Mutations in a nanobody directed at a type I restriction-modification specificity protein

A helical tyrosine lies in the middle of the site considered here, with prolines nearby and a glutamate toward either side. It belongs to the target, a type I restriction-modification DNA specificity domain-containing protein, and the binder was a 115-residue nanobody. All structures and binding outcomes below were computed, not measured.

Target sequence: MSRDHEIPLGTLCEVKAGPSGSLLDNLHEGPDGVPVISPPDLTDDHKVDTRRLRRVPWDGAKRLSRFSLREGDILVVRQGTLGRLALVGAEHATWFYGSSCLRIRPQRDRVLPEYLVSYLSYPPVQRYMLGQSIPGTVPSLNSAMLNELPVTVPPLDRQHAVVEALADVDARIRIQRQMADRLEALRPAIFGELIQGVRRT

Starting nanobody: EVQLVESGGGLVQAGESLRLSCAASGSISSFRIMGWYRQPPGKQREGVAAITWTGNTNYAESVKGRFAISKANAKNTVYLQMNSLRPEDTAVYYCKVSRIFDSYWGQGTQVTVSS

In silico complex, binder last:
Amino acid sequence: MSRDHEIPLGTLCEVKAGPSGSLLDNLHEGPDGVPVISPPDLTDDHKVDTRRLRRVPWDGAKRLSRFSLREGDILVVRQGTLGRLALVGAEHATWFYGSSCLRIRPQRDRVLPEYLVSYLSYPPVQRYMLGQSIPGTVPSLNSAMLNELPVTVPPLDRQHAVVEALADVDARIRIQRQMADRLEALRPAIFGELIQGVRRT
Amino acid sequence: EVQLVESGGGLVQAGESLRLSCAASGSISSFRIMGWYRQPPGKQREGVAAITWTGNTNYAESVKGRFAISKANAKNTVYLQMNSLRPEDTAVYYCKVSRIFDSYWGQGTQVTVSS
């Protein structure tokens, strides 16, 4: 698509940095409280891993109410593993996000969250987004940089088609990985059965 | 494809000013970052100044307050105004323009600042 149809991200989305670290000094791994999504919880396939979530205590959660997540939000790491990102699902609604993240909230009637995740994760876009710093400074990502990011925004029906096609590819990749995992597990099982047979004689 | 030609370099004394120009062979309106880099003698190329498609500017700390980047889309040209020049500003200065998926460099212009 022509570069003339690019739109600044900030006109399509609300971008908000996570809370200061002092608002999160009571994070814990216990079962009580409201989950806080942090960079280690973001997966390579742009999802939220809930197995080791940390939480703020219920009595501290009110201080964080303006950092509450909604379905369709996108989290992007701004410190540490810069540019790592994930899509927030319905099951994560009302949770919070950590100080090392920026939250992107798309206007869904203009840009689909799934389309935007695909766009932001595309390597040339990642390089551009993280390479805007003047050389000689530490690479960084902040709200101002995200708001300026050029976004190619096709009509919604084309966004849906792109999202559907990529979802089909991802589903096939998952099946192939599951097959490979099963074959890897088979090797030691076969060896173990064969060697146990030899030992019985 | 776009070709970039820098001009305006030369030999000056410390404290003087120079204005560099980077003329593009085509429209620069589609580029999202336009910038100036320099390579001092015996050192790696370093960033100097950048201007984004929305007009935001960034400067290396060593040139802040002395250098100013600008662009004129109608003339397909990027400028670097260099004031209060110091001997340590001596370098080959390069123009670079970037879109998300491609970028182009100029050939460079020498700036030499004598004490």

Residues are numbered sequentially along each chain, not by an antibody scheme. In the starting model, nanobody R32 and I33 in CDR1 and I100 in CDR3 lay against the target's tyrosine, Y128, while CDR2 gathered around target E148. Mutations always refer to the nanobody. Each variant was made from and compared with the reference, the best design up to that point.

The first variant combined S30E in CDR1 with T54L in CDR2. S30 had no steady contact, whereas T54 hydrogen-bonded to target E148. The variant was predicted to bind more tightly and became the reference. E30 also stayed clear of the target, and L54 gave up the hydrogen bond but touched target P8 as well as E148. The added nonpolar contact may have helped, although neither mutation was tested alone.

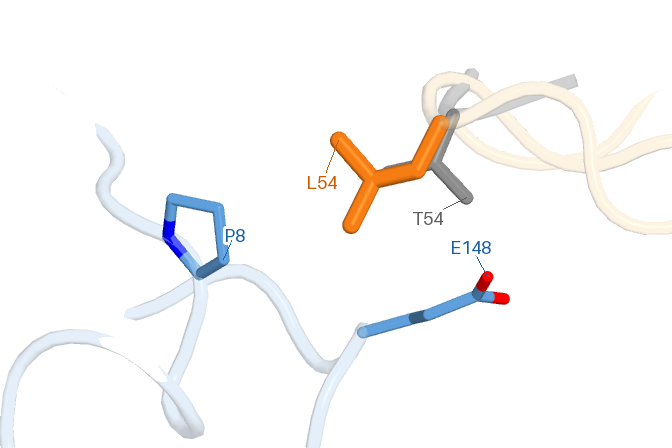
T54L beside target P8 and E148, with the old side chain gray, the new one orange and target residues blue. In every panel, a dashed line is a polar contact in that particular model; the discussion ignores those that don't recur across predictions.

I33T and L54F altered the isoleucine lying on target Y128 and Q132 and the leucine on P8 and E148. The pair was classed as neutral for predicted affinity and was not kept. The pose shifted, leaving T33 grazing Y128 and F54 against target M145. Nanobody W53 gained hydrogen bonds to the target backbone, perhaps offsetting the loss of the R32 salt bridge to target E6 and the T52 bond to E148.

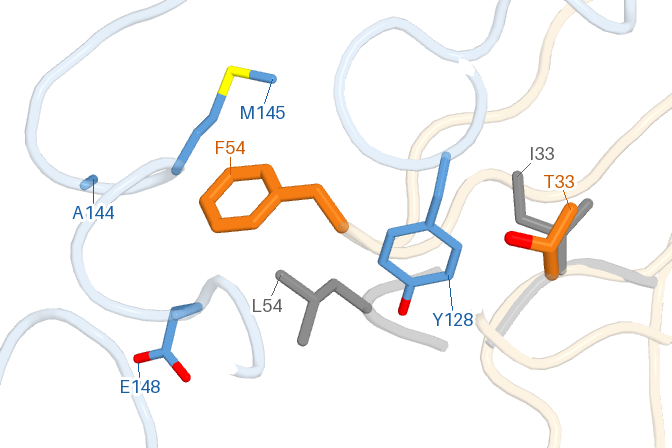
L54F and I33T near target Y128, M145 and E148, with the old binder laid onto the new pose.

R32Y replaced the arginine that paired with target E6 and rested on Y128 and P150, while A50G trimmed a CDR2 residue that only brushed target I134. Predicted binding went down. Y32 preserved the packing, reached target R3 and hydrogen-bonded to E6, and G50 made no steady contact. A neutral hydrogen bond was probably a poor substitute for the salt bridge, though the glycine may also have cost something.

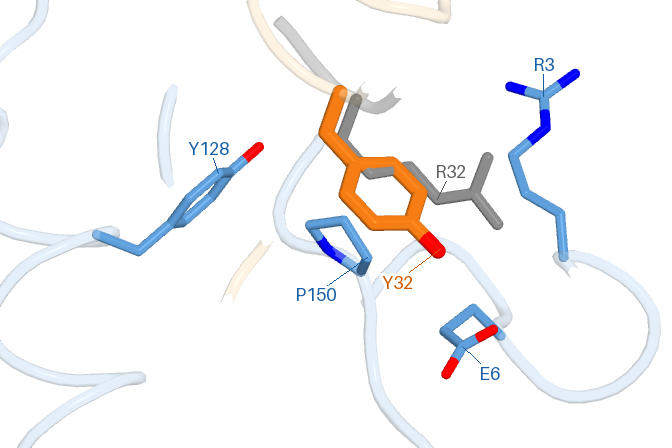
R32Y with target R3, E6, Y128 and P150.

T52N and L54D changed two CDR2 residues touching target E148, the threonine through a hydrogen bond. This variant was modelled as a far worse binder than the reference, and no reliable pose emerged. An aspartate beside E148 would bring two negative charges together, a plausible cause that could not be separated from the effect of N52.

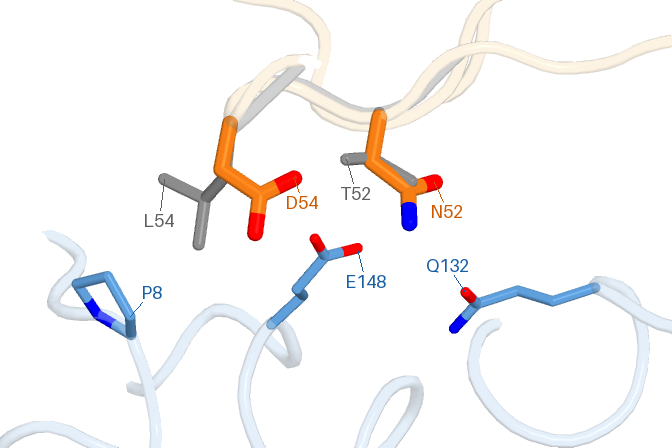
T52N and L54D near target P8, Q132 and E148, with the variant laid onto the earlier pose.

I33S shortened the residue on target Y128 and Q132, and R99K exchanged a CDR3 arginine that then only skimmed Y128. With these mutations, binding was expected to be little affected, so the reference stood. S33 still touched Y128 and hydrogen-bonded to Q132, while K99 remained peripheral. The new bond may have compensated for the smaller side chain.

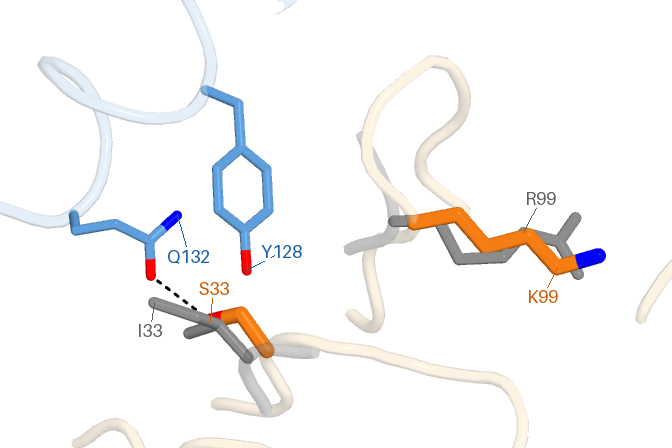
I33S and R99K with target Y128 and Q132.

R32Y, I33D and S98E together altered the partner of target E6, the isoleucine on Y128 and Q132, and a CDR3 serine at the edge of Y128. Predicted binding deteriorated sharply, and the nanobody could not be placed with confidence. Removing a positive charge and adding two carboxylates, which are costly to bury against an aromatic ring, probably did not suit this surface.

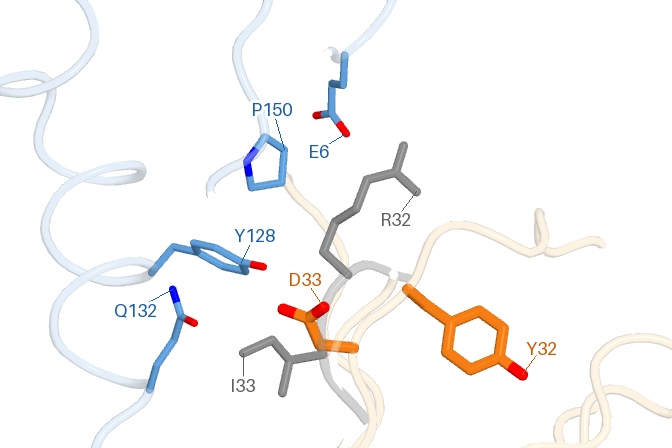
I33D and R32Y near target E6, Y128, Q132 and P150, with the variant laid onto the earlier pose.

E30S restored the original serine at a position without steady contacts, and I33H replaced the isoleucine on target Y128 and Q132. The variant was predicted to bind more tightly and became the reference. H33 kept both contacts and added a hydrogen bond to Q132, while nanobody S98 settled against Y128 and I100 regained a contact with target P124. A ring that both packs and hydrogen-bonds seems suited to this spot, although removing the E30 charge may have contributed.

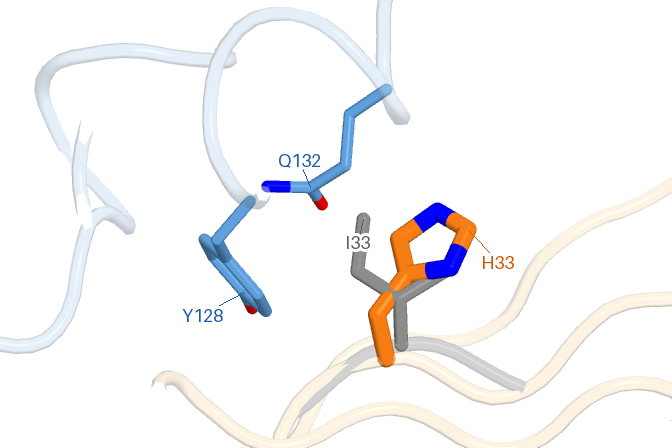
I33H with target Y128 and Q132.

R99Q and I100R changed the CDR3 arginine skimming target Y128 and the isoleucine nestled among P124, V125, Y128 and P150. The computation classed the pair as strongly reducing predicted affinity and gave no dependable pose. A long, charged side chain would be expected to fit that nonpolar patch poorly, but the mutation at 99 may have shared the blame.

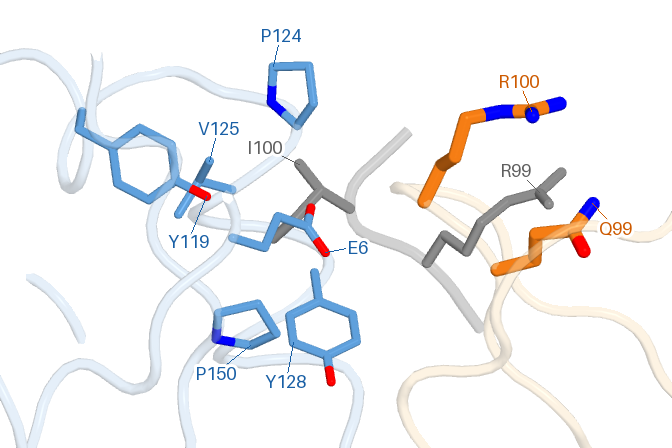
I100R and R99Q near target P124, V125, Y128 and P150, with the variant laid onto the earlier pose.

R32N, H33I and M34V, all in CDR1, replaced the partner of target E6, the histidine bonded to Q132 and a methionine with no steady contact. Modelled binding fell. In a shifted pose, N32 and I33 still touched Y128 and V34 stayed off the target, but the salt bridge and the Q132 bond were gone. Either loss could have explained the decline.

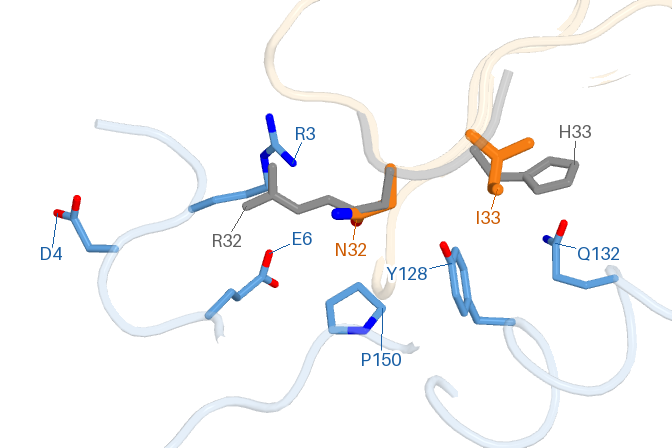
R32N and H33I with target R3, E6, Y128, Q132 and P150.

The next variant carried L54T, N56S and F101G. L54 had touched target P8 and E148, N56 had hydrogen-bonded to E148, and F101 in CDR3 had lain on target Y122 and P124. It was predicted to be a better binder and became the reference. T52, T54 and S56 now all offered hydroxyls to E148. G101 lost most of the ring's contact, but the backbone of I100 gained a hydrogen bond to target R3. The polar bonds may have outweighed the lost packing, though leucine had accompanied an earlier gain and so threonine at 54 was not clearly superior.

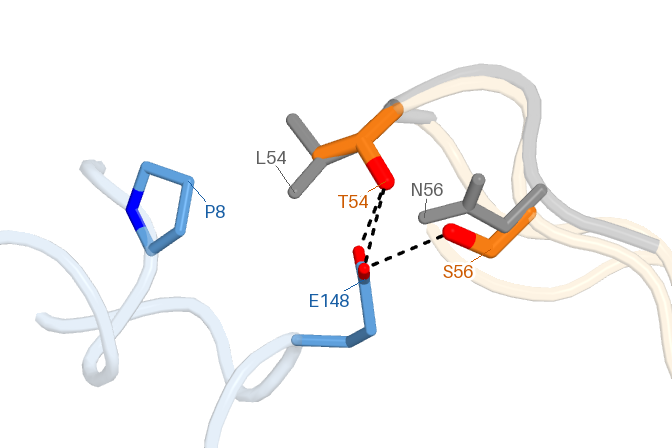
L54T and N56S with target P8 and E148.

H33N, S56N and R99M altered the histidine on target Y128 and Q132, a serine bonded to E148, and the arginine now lying against the like-charged target R3. With these mutations, binding was expected to be severely compromised. N33 hydrogen-bonded to Y128, N56 kept the E148 bond and M99 only grazed Y128. The pose moved, and R32 lost its hold on R3, E6 and Y128, which may have mattered more than any relief of charge repulsion.

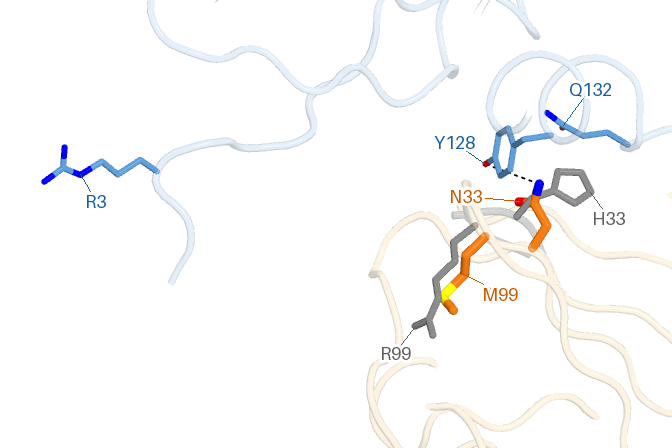
H33N and R99M with target R3, Y128 and Q132.

R32H, T52L and G101Y replaced the arginine bonded to target E6 and the R3 backbone, a threonine bonded to E148, and the glycine at the margin of P124. Computed binding deteriorated. H32 made a hydrogen bond to E6 in place of the salt bridge, L52 merely rested on E148, and Y101 covered Y122 and P124. The added packing apparently did not repay the weaker polar interactions.

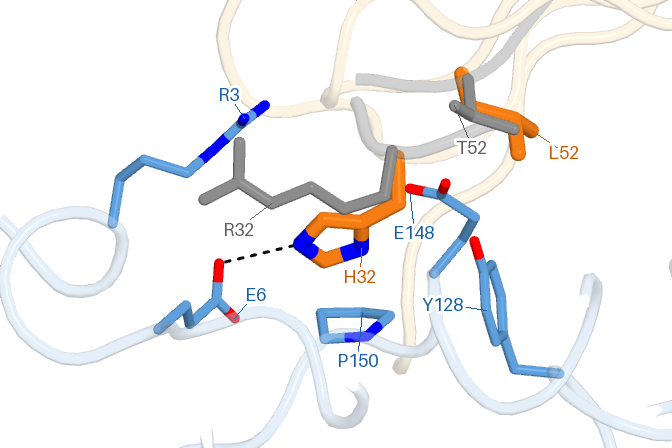
R32H and T52L with target R3, E6, Y128, E148 and P150.

T52F and G101F put aromatic rings in place of the same threonine, bonded to target E148, and the same glycine near P124. The variant was predicted to be on par with the reference and was not adopted. F52 lay against E148 without a hydrogen bond, and F101 recovered Y122 and P124. With the R32 salt bridge intact, the T52 bond thus appeared dispensable, at least alongside this extra packing.

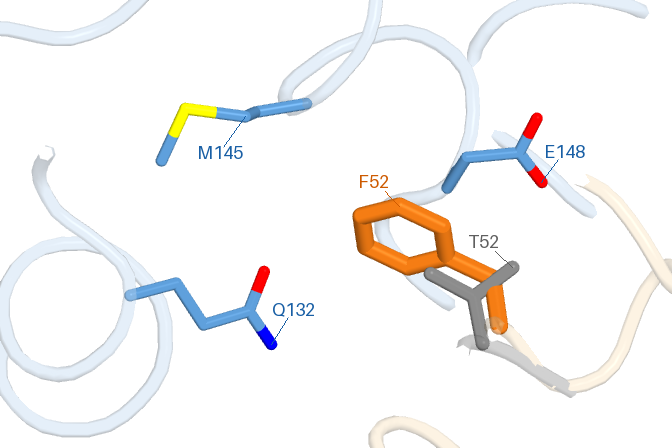
T52F with target Q132, M145 and E148.

R32A, S56T and G101R changed the partner of target E6, the serine on E148 and the glycine beside P124. The combination was classed as reducing predicted affinity. T56 kept its hydrogen bond and R101 found no steady partner, while A32 touched only P150. Loss of the arginine's contacts was the likeliest cause, in line with every other variant mutated at 32.

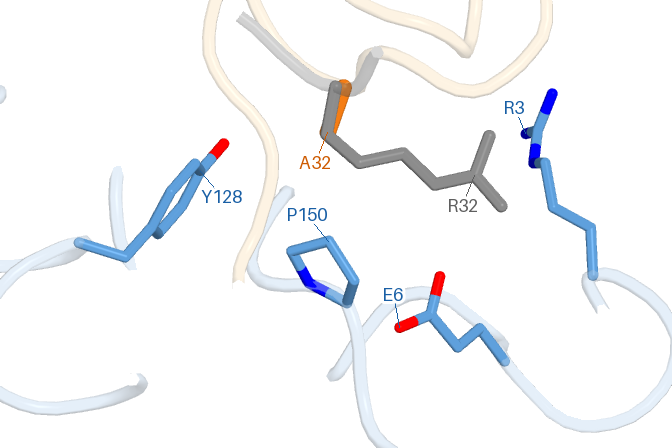
R32A with target R3, E6, Y128 and P150.

S98G, R99L and I100N altered consecutive CDR3 residues that touched, respectively, target Y128, R3 and the nonpolar patch around V125. Predicted binding dropped steeply, and no trustworthy pose was found. Asparagine probably could not replace the isoleucine's hydrophobic packing, although glycine may also have loosened the loop.

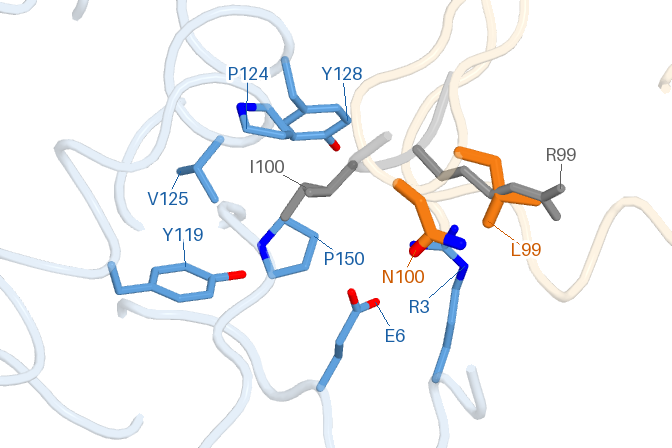
I100N and R99L near target R3, P124, V125, Y128 and P150, with the variant laid onto the earlier pose.

The best design overall was the L54T, N56S, F101G variant, which differed from the start by I33H, N56S and F101G. It was predicted to bind far better than the starting nanobody, with a confidently modelled interface.

Final nanobody: EVQLVESGGGLVQAGESLRLSCAASGSISSFRHMGWYRQPPGKQREGVAAITWTGSTNYAESVKGRFAISKANAKNTVYLQMNSLRPEDTAVYYCKVSRIGDSYWGQGTQVTVSS

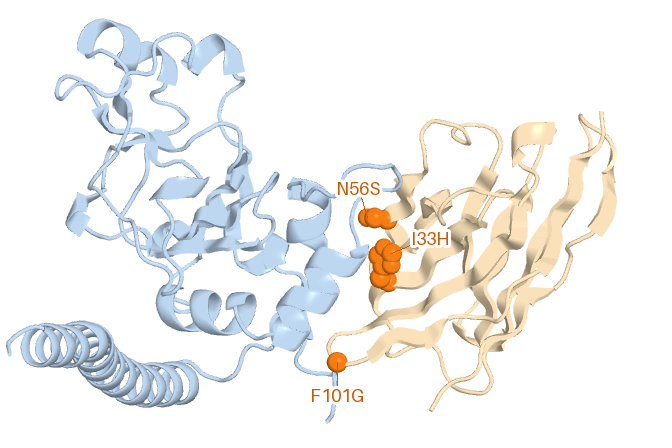
The final complex, with the target pale blue, the binder pale orange and side chains that differ from the start as orange spheres.

The predictions favored a binder that surrounded target Y128, with arginine at 32 to pair with E6 and hydrophobic isoleucine at 100 against P124, V125 and P150. Histidine was preferred at 33, although its hydrogen bond to Q132 was absent from the final model, and serine or threonine was tolerated. In CDR2, W53, which was never mutated, covered target I7, P8 and P150, and small hydroxyl side chains at 52, 54 and 56 suited E148, with some room for nonpolar residues at 52 and 54. Position 101 accepted glycine or phenylalanine.

The predictions disfavored replacing R32, placing acidic residues beside target E148 or Y128, and putting polar or charged side chains at 100. Every variant lacking arginine or lysine at 99 also fared much worse, despite the nearby target R3. Because mutations always came in groups, these preferences remain inferences.